# Fitting a nanobody to a helical face of an MmcQ/YjbR protein

A surface that mixes charged and nonpolar side chains poses a chemical problem: a binder must cover the nonpolar parts without stripping water from charges it cannot pair. The largely helical site considered here was such a surface. It belongs to a putative DNA-binding protein of the MmcQ/YjbR family from Bacteroidota.

Target sequence: MNIEDIREYCLSKKGTTEELPFGPDTLVFKVGGKVYLLVGLNQIDELSFNVKCDPDAALELRADFPGTVTPGYHMNKKHWNTVYCNRELSDQRLQELIDHSYALVFASLPKKVAASI

Starting nanobody (VHH) sequence: EVQLVESGGGLVQPGGSLRLSCAASGFSFDVFAMAWYRQAPGKGRELVAGILVTGGTNYADSVKGRFTISRDNAKNTLYLQMNSLRPEDTAVYYCAALTSLYFRRSEVRHWGQGTLVTVSS

This is the structural model for those sequences.
Amino acid sequence: MNIEDIREYCLSKKGTTEELPFGPDTLVFKVGGKVYLLVGLNQIDELSFNVKCDPDAALELRADFPGTVTPGYHMNKKHWNTVYCNRELSDQRLQELIDHSYALVFASLPKKVAASI
Amino acid sequence: EVQLVESGGGLVQPGGSLRLSCAASGFSFDVFAMAWYRQAPGKGRELVAGILVTGGTNYADSVKGRFTISRDNAKNTLYLQMNSLRPEDTAVYYCAALTSLYFRRSEVRHWGQGTLVTVSS
């Protein structure tokens, strides 16, 4: 997956907004006002994204794929992973990790906010 | 209010087939992973099969090749096709909605009330 693939996949999810809240170098995808994916635009050669993950699943993914899944950069390391594209994980697996983050963040939304999406 | 309503359970002979359905309402079905769990008398609930939003599936070893999980996001419905049924498949079958990648029971967000499947000669 490249930047455009990530962008298209995230934007296909209902209620997703694409934002640059930290300046032009970090693309942020939110649902219901909460972040579920961040991607740095300066390191396309070693493209990675940051996603929320269940803490136990995060530890398992890091143990199983130590060169591909690492503790979240600039995010809470218990709940966030950095995931490198184009290494050990298929595009379908990368999409599953994006879906997982989206679902966790969606489930954390206030009931009224979730209903409006 | 969140509802998961299972149907399609019943009495069937060994070697027979059943198709379970789970109608979902009151939440965004297309956001969540879905699964079937079962509970035999005197035992805990165990994963039977799970399906991710993208269609990736996971099956318990005891049902591989016999059971097929599927979902229809447009109809908010989860299915379990059960073929070559055995007496050991006798259990209450529960529909579940999850945020888990690995279909962990502790990450189930919503449970159905269950439908009984009895496999007896």

All structures and binding outcomes were computed, and none was measured in an experiment. Residues are numbered sequentially along each chain, not by an antibody scheme.

In the starting model, the binder's CDR1 loop lay against target K14, Y102, A103 and F106, and CDR2 met target E96. CDR3 reached from target L97 and H100 to the acidic D54, D56 and E60. Each round mutated the best design so far, called the parent sequence.

## Round 1: T99S/L101I

In CDR3, T99 contacted target A103 and made a backbone hydrogen bond to target H100, while binder L101 rested on target L97 and H100. T99S/L101I made predicted binding much weaker.

The variant could not be placed reliably on the target. Both mutations were conservative, suggesting that exact shape mattered at one or both positions.

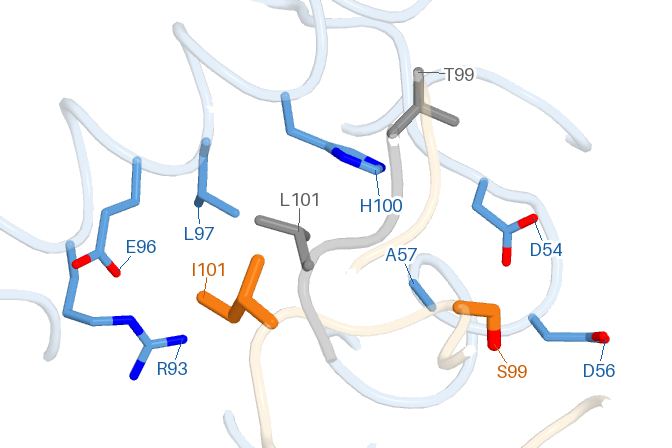
T99S/L101I near target L97 and H100, with old side chains in gray, new ones in orange and target residues in blue. Dashes in these pictures mark polar contacts in a single prediction; the text goes by what most predictions agree on, which may be fewer bonds.

## Round 2: S100D/Y102R

Binder S100 only grazed target H100, and binder Y102 lay against target A57. The S100D/Y102R variant's computed binding was far weaker than that of the parent sequence.

No dependable binding geometry emerged. Partly burying either new charge may have been costly.

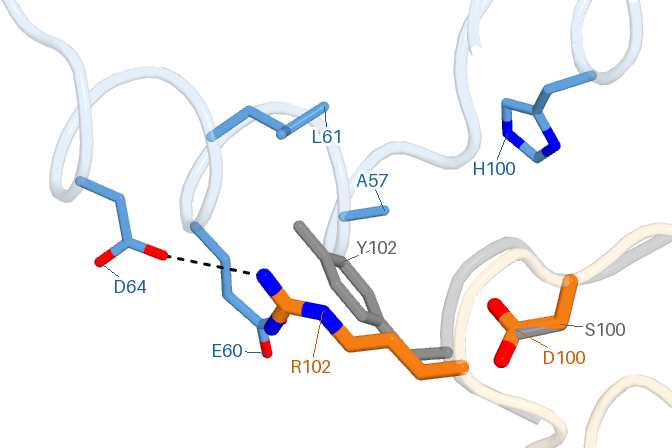
S100D/Y102R beside target A57, E60, L61 and H100.

## Round 3: L52F

In CDR2, L52 leaned on target E96. With L52F in place, the binder was predicted to outbind the parent sequence, and the mutation was carried forward.

F52 still met target E96, although binder T99 lost its backbone hydrogen bond to target H100. The broader ring may have covered the nonpolar stem of the glutamate more fully.

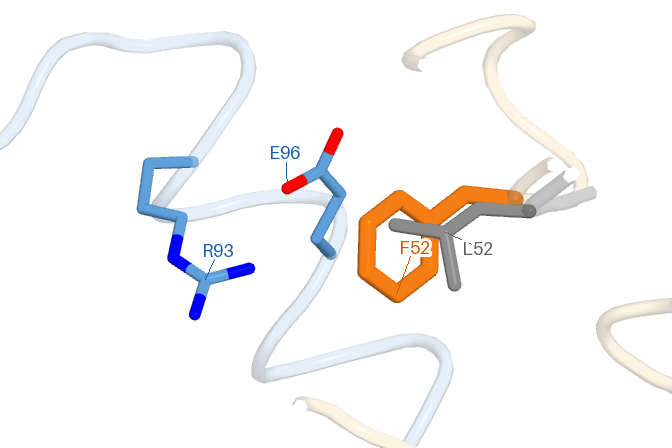
L52F beside target R93 and E96.

## Round 4: S100I/L101I

Binder S100 brushed target H100, and binder L101 contacted target L97 and H100. Following S100I/L101I, the target was expected to be bound far worse than by the parent sequence.

The variant's placement was uncertain. Since L101I also appeared in round 1, branching near the backbone may suit that position poorly, but the mutation was not tested alone.

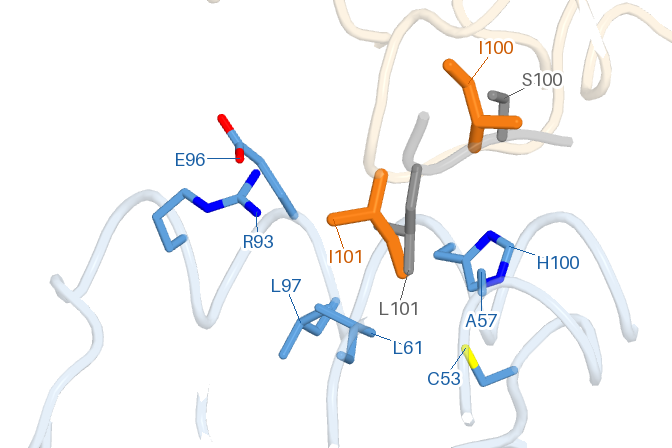
S100I/L101I near target A57, L61, L97 and H100.

## Round 5: S28T

In CDR1, S28 hydrogen-bonded to target K14 and touched target F106. By prediction, S28T likely made the nanobody a looser binder than the parent sequence.

T28 kept the F106 contact but lost the hydrogen bond, and binder F32 lost contact with target A107. The added methyl group may have turned the hydroxyl away and nudged the loop.

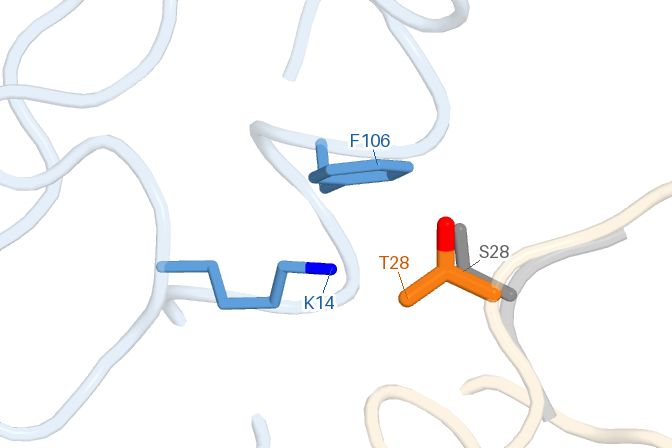
S28T with target K14 and F106.

## Round 6: T99Q

Binder T99 now sat against target A103 and L104. Carrying T99Q, the modelled complex appeared much less stable than that of the parent sequence.

There was no trustworthy pose to inspect. Glutamine was plausibly too long and polar for this nonpolar spot.

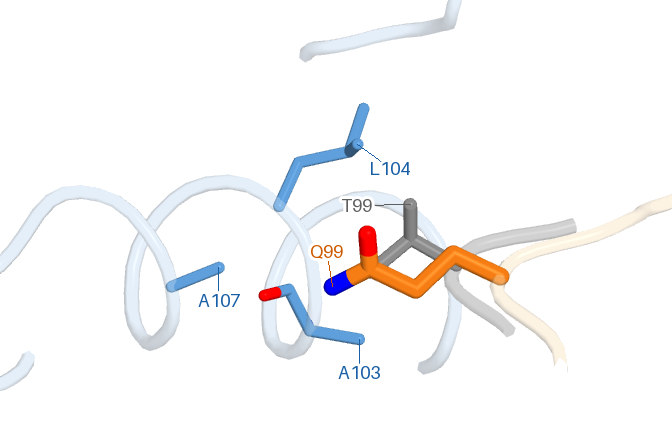
T99Q near target A103, L104 and A107.

## Round 7: F52R/R104Y

Binder F52 covered target E96, while binder R104 touched target D56 and formed a salt bridge with target E60. F52R/R104Y made computed binding much weaker.

R52 touched E96 without forming a salt bridge. Y104 contacted target D56 and A57 and hydrogen-bonded to E60, and binder T99 regained its backbone bond to target H100. These gains apparently could not repay the loss of the ion pair, the F52 ring, or both.

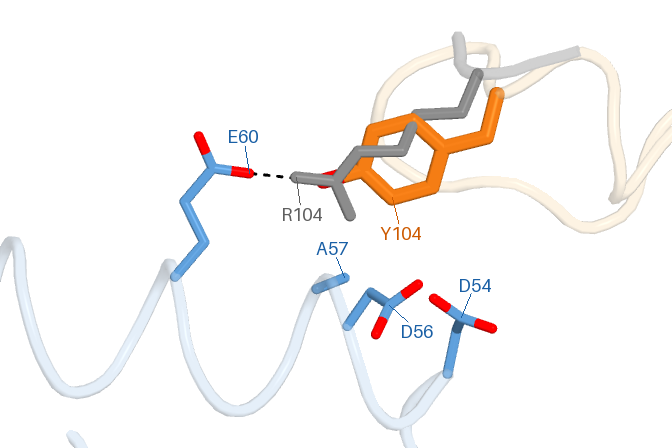
R104Y among target D54, D56, A57 and E60.

## Round 8: S28K/D30S

Target K14 was held by a hydrogen bond with binder S28 and a salt bridge with binder D30. For the S28K/D30S variant, predicted binding was far weaker than that of the parent sequence.

K28 still touched target F106 but put a positive charge beside K14, and S30 made no lasting contact. Binder F32 also left target A107. Exchanging attraction for repulsion probably explained the drop.

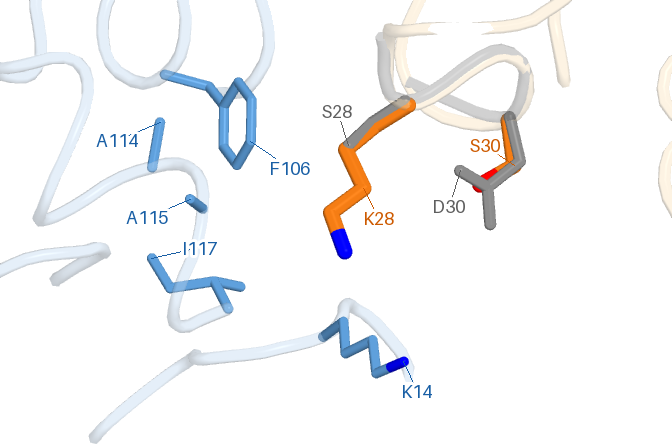
S28K/D30S near target K14 and F106.

## Round 9: Y102T/E107G

Binder Y102 spanned target A57, E60 and L61, and binder E107 lay against the similarly charged target D54. With Y102T/E107G in place, the modelled binder appeared to underperform the parent sequence by a wide margin.

T102 scarcely reached E60, G107 had no stable partner, and binder T54 lost its hydrogen bond to target E96. Any relief of repulsion was probably outweighed by the missing ring or by glycine's flexibility.

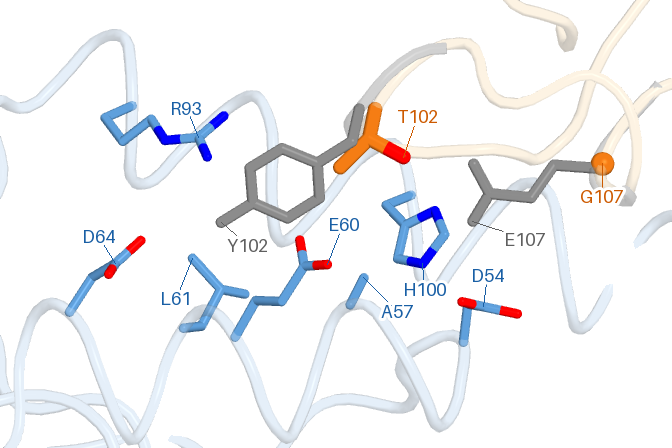
Y102T/E107G with target D54, A57, E60 and L61.

## Round 10: T54N/E107Q

In CDR2, T54 touched and hydrogen-bonded to target E96, while binder E107 still faced target D54. Following T54N/E107Q, the target was predicted to be bound better than by the parent sequence, and both mutations were kept.

Binder N54 stayed against E96 and hydrogen-bonded to the backbone of target Q92. Q107 hydrogen-bonded to target D54, as a neutral amide can donate hydrogen bonds to an acid without repelling it. Either change could have supplied the gain.

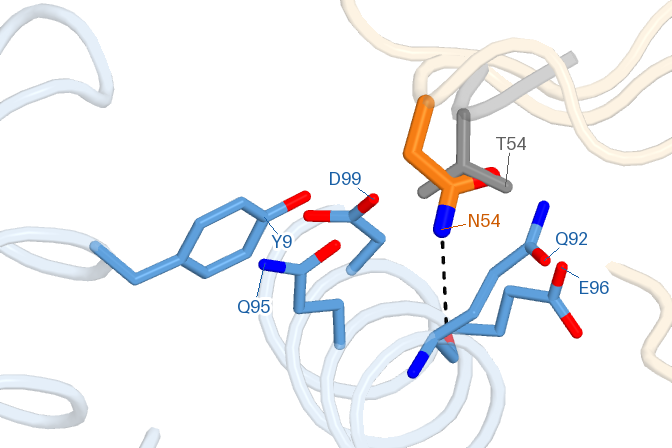
T54N beside target Q92, Q95 and E96.

## Round 11: R105E

In CDR3, R105 had no persistent contact with the target. R105E likely left the nanobody neither tighter nor looser than the parent sequence, according to the prediction, and was not adopted in this round.

E105 also found no partner, which may explain why charge reversal was tolerated. Elsewhere, binder R109 settled against target A107.

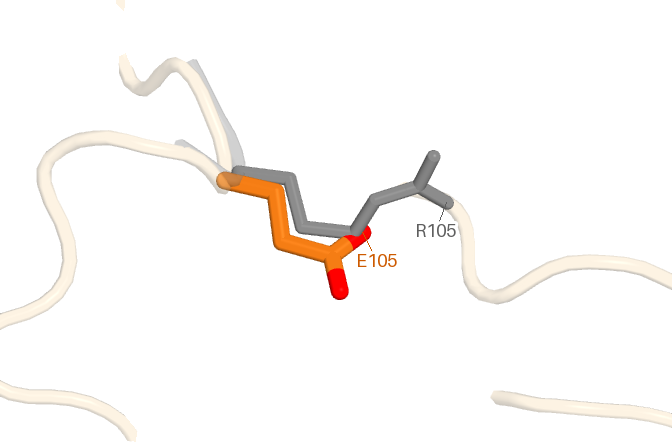
R105E, with no target residue near enough to draw.

## Round 12: S100F/L101W

Binder S100 skimmed target H100, and binder L101 lay on target L97 and H100. Carrying S100F/L101W, the computed complex appeared far less stable than that of the parent sequence.

Yet F100 contacted target A57 and H100, and W101 reached target L61, F65, R93, E96 and L97. Binder Y102 traded target A57 for L61 and a hydrogen bond to D64, and binder T99 regained its backbone bond to target H100. These contacts did not explain the loss, though the bulky rings may have strained the loop.

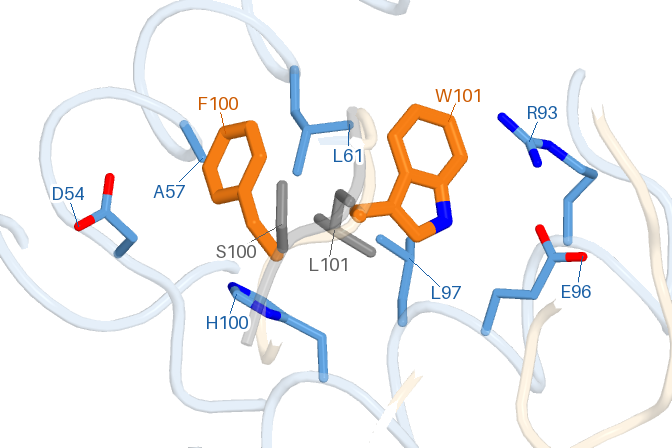
S100F/L101W among target A57, L61, R93, E96, L97 and H100.

## Round 13: F32K/Y102V

Binder F32 rested on target A107, and binder Y102 on target A57 and E60. F32K/Y102V made predicted binding much weaker.

No reliable arrangement of the complex was found. Alanines leave room for flat rings to approach a helix, and removing either ring may have spoiled that fit.

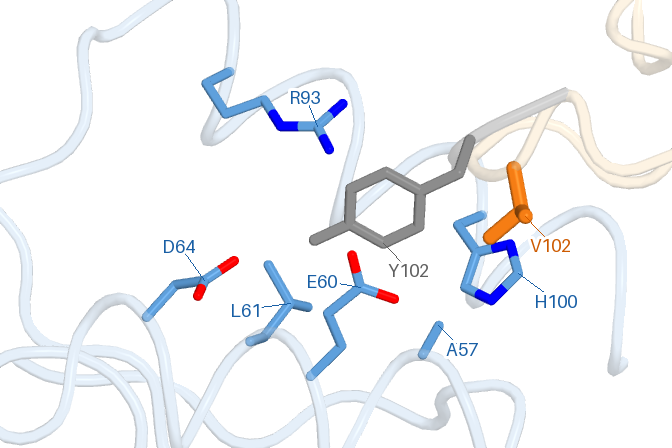
Y102V near target A57, E60 and L61, with the variant laid onto the earlier design's pose.

## Round 14: T99D/Y102W

Binder T99 touched target A103, while binder Y102 covered target A57 and E60. The T99D/Y102W variant's modelled binding was far weaker than that of the parent sequence.

Its position on the target remained unresolved. Aspartate may have brought charge into a nonpolar contact, or tryptophan may have been too large.

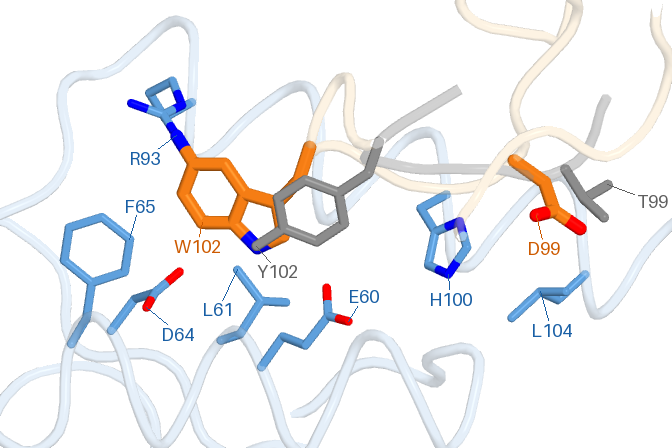
T99D/Y102W near target E60, L61, H100 and L104.

## Round 15: S106D

In CDR3, S106 made no sustained target contact. With S106D in place, the binder was predicted to match the parent sequence, which was retained.

D106 likewise stayed clear of the target, so its charge probably remained in water.

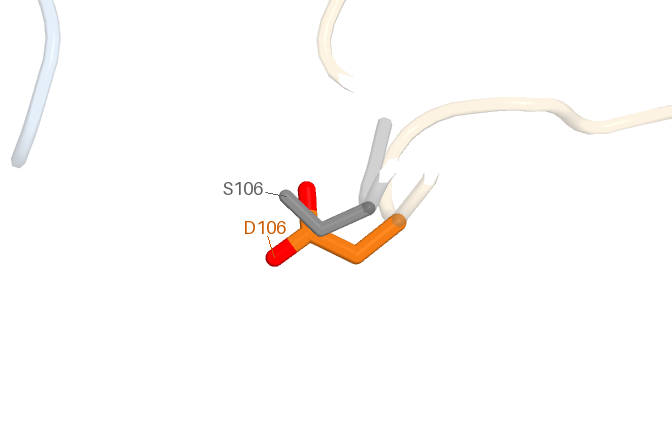
S106D, with no target residue close enough to show.

## Round 16: R105E/R109M

Binder R105 lacked a regular target partner, and binder R109 only brushed target A107. Following R105E/R109M, the target was expected to be bound better than by the parent sequence, and both mutations were carried forward.

Neither new side chain held a target contact, but binder F32 gained one with target A103. Because R105E alone had been neutral, the benefit probably came from R109M or from the combination. The contacts suggested at most an indirect effect on loop position.

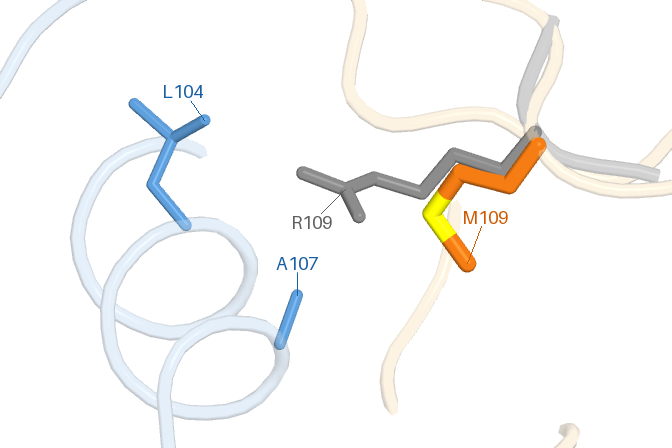
R109M near target L104 and A107.

## Round 17: F32D/F52H

Binder F32 now covered target A103 and A107, and binder F52 lay on target E96. F32D/F52H likely made the nanobody a far looser binder than the parent sequence, as computed.

The variant had no convincing placement. Aspartate is a poor partner for alanine methyl groups, and histidine is smaller and more polar than phenylalanine, so either could have contributed.

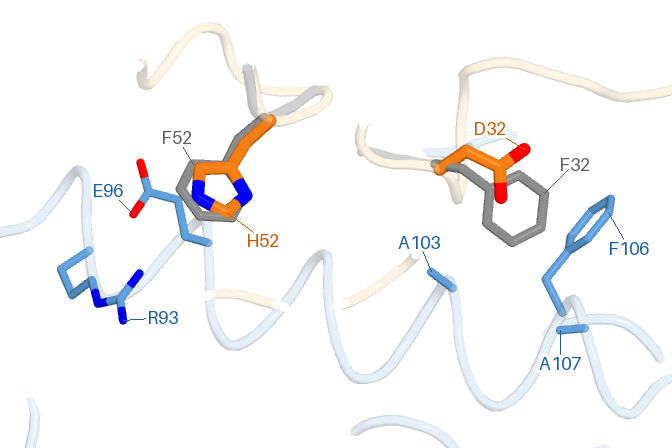
F32D/F52H near target E96, A103 and A107, with the variant laid onto the earlier design's pose.

## Round 18: D30E/L101R

Binder D30 paired with target K14, and binder L101 nestled against target L97 and H100. Carrying D30E/L101R, the predicted complex appeared much less stable than that of the parent sequence.

The pose was too uncertain to assign contacts. D30E preserved charge, making arginine in leucine's place the likelier cause, although the mutations were not separated.

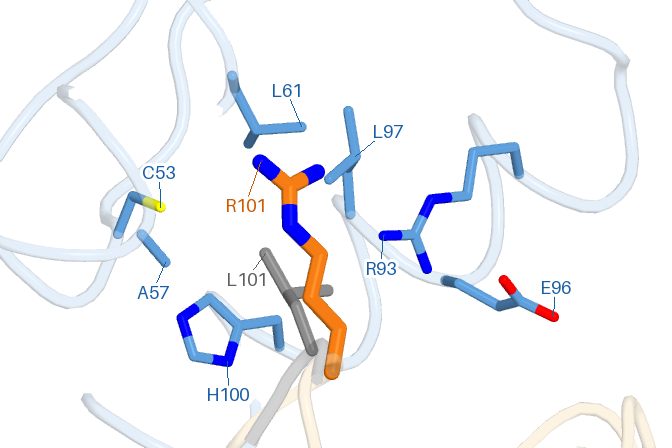
L101R near target L61, L97 and H100, with the variant laid onto the earlier design's pose.

## The resulting design: L52F/T54N/R105E/E107Q/R109M

The best design came from round 16 and included the mutations kept in rounds 3 and 10. Its interface was modelled with confidence, and its predicted binding was far better than that of the starting nanobody.

Final sequence: EVQLVESGGGLVQPGGSLRLSCAASGFSFDVFAMAWYRQAPGKGRELVAGIFVNGGTNYADSVKGRFTISRDNAKNTLYLQMNSLRPEDTAVYYCAALTSLYFRESQVMHWGQGTLVTVSS

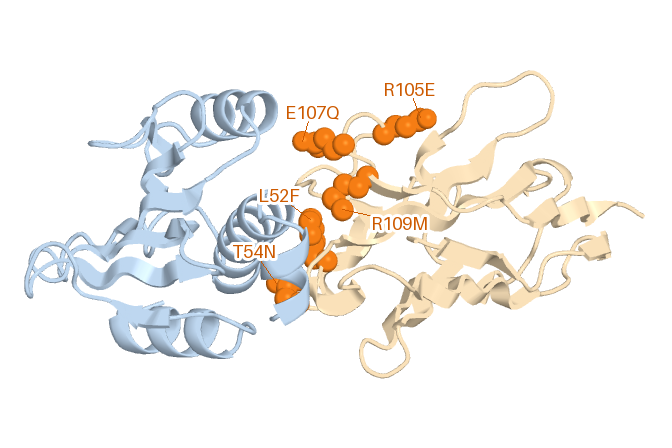
The whole final complex, with the target in pale blue, the binder in pale orange and side chains that differ from the start as orange spheres.

## What this target wants from a binder

The predictions favored closely fitted side chains along the target's helices. Binder V31 and F32 covered the patch formed by target Y102, A103, F106 and A107. The compact binder T99 met target A103 and L104, and binder L101 met target L97 and H100. Aromatic rings were favored at binder 52, over target E96, and at binder 102, over target A57 and E60. Much of this evidence came from paired mutations, and V31 was never varied.

Around that core, the predictions favored complementary polar groups: binder S28 and D30 for target K14, binder R104 for target E60, and neutral amides at binder 54 and 107 for the target's Q92 backbone and D54 side chain, respectively. Binder positions 105 and 106 tolerated acids, and methionine at 109 was favored alongside E105.

The predictions argued against reshaping or adding charge to binder positions 99 to 102, removing the interface's aromatic rings, and placing like charges beside target K14 or D54. Extra bulk was no assurance of better predicted binding, even when it reached more of the target.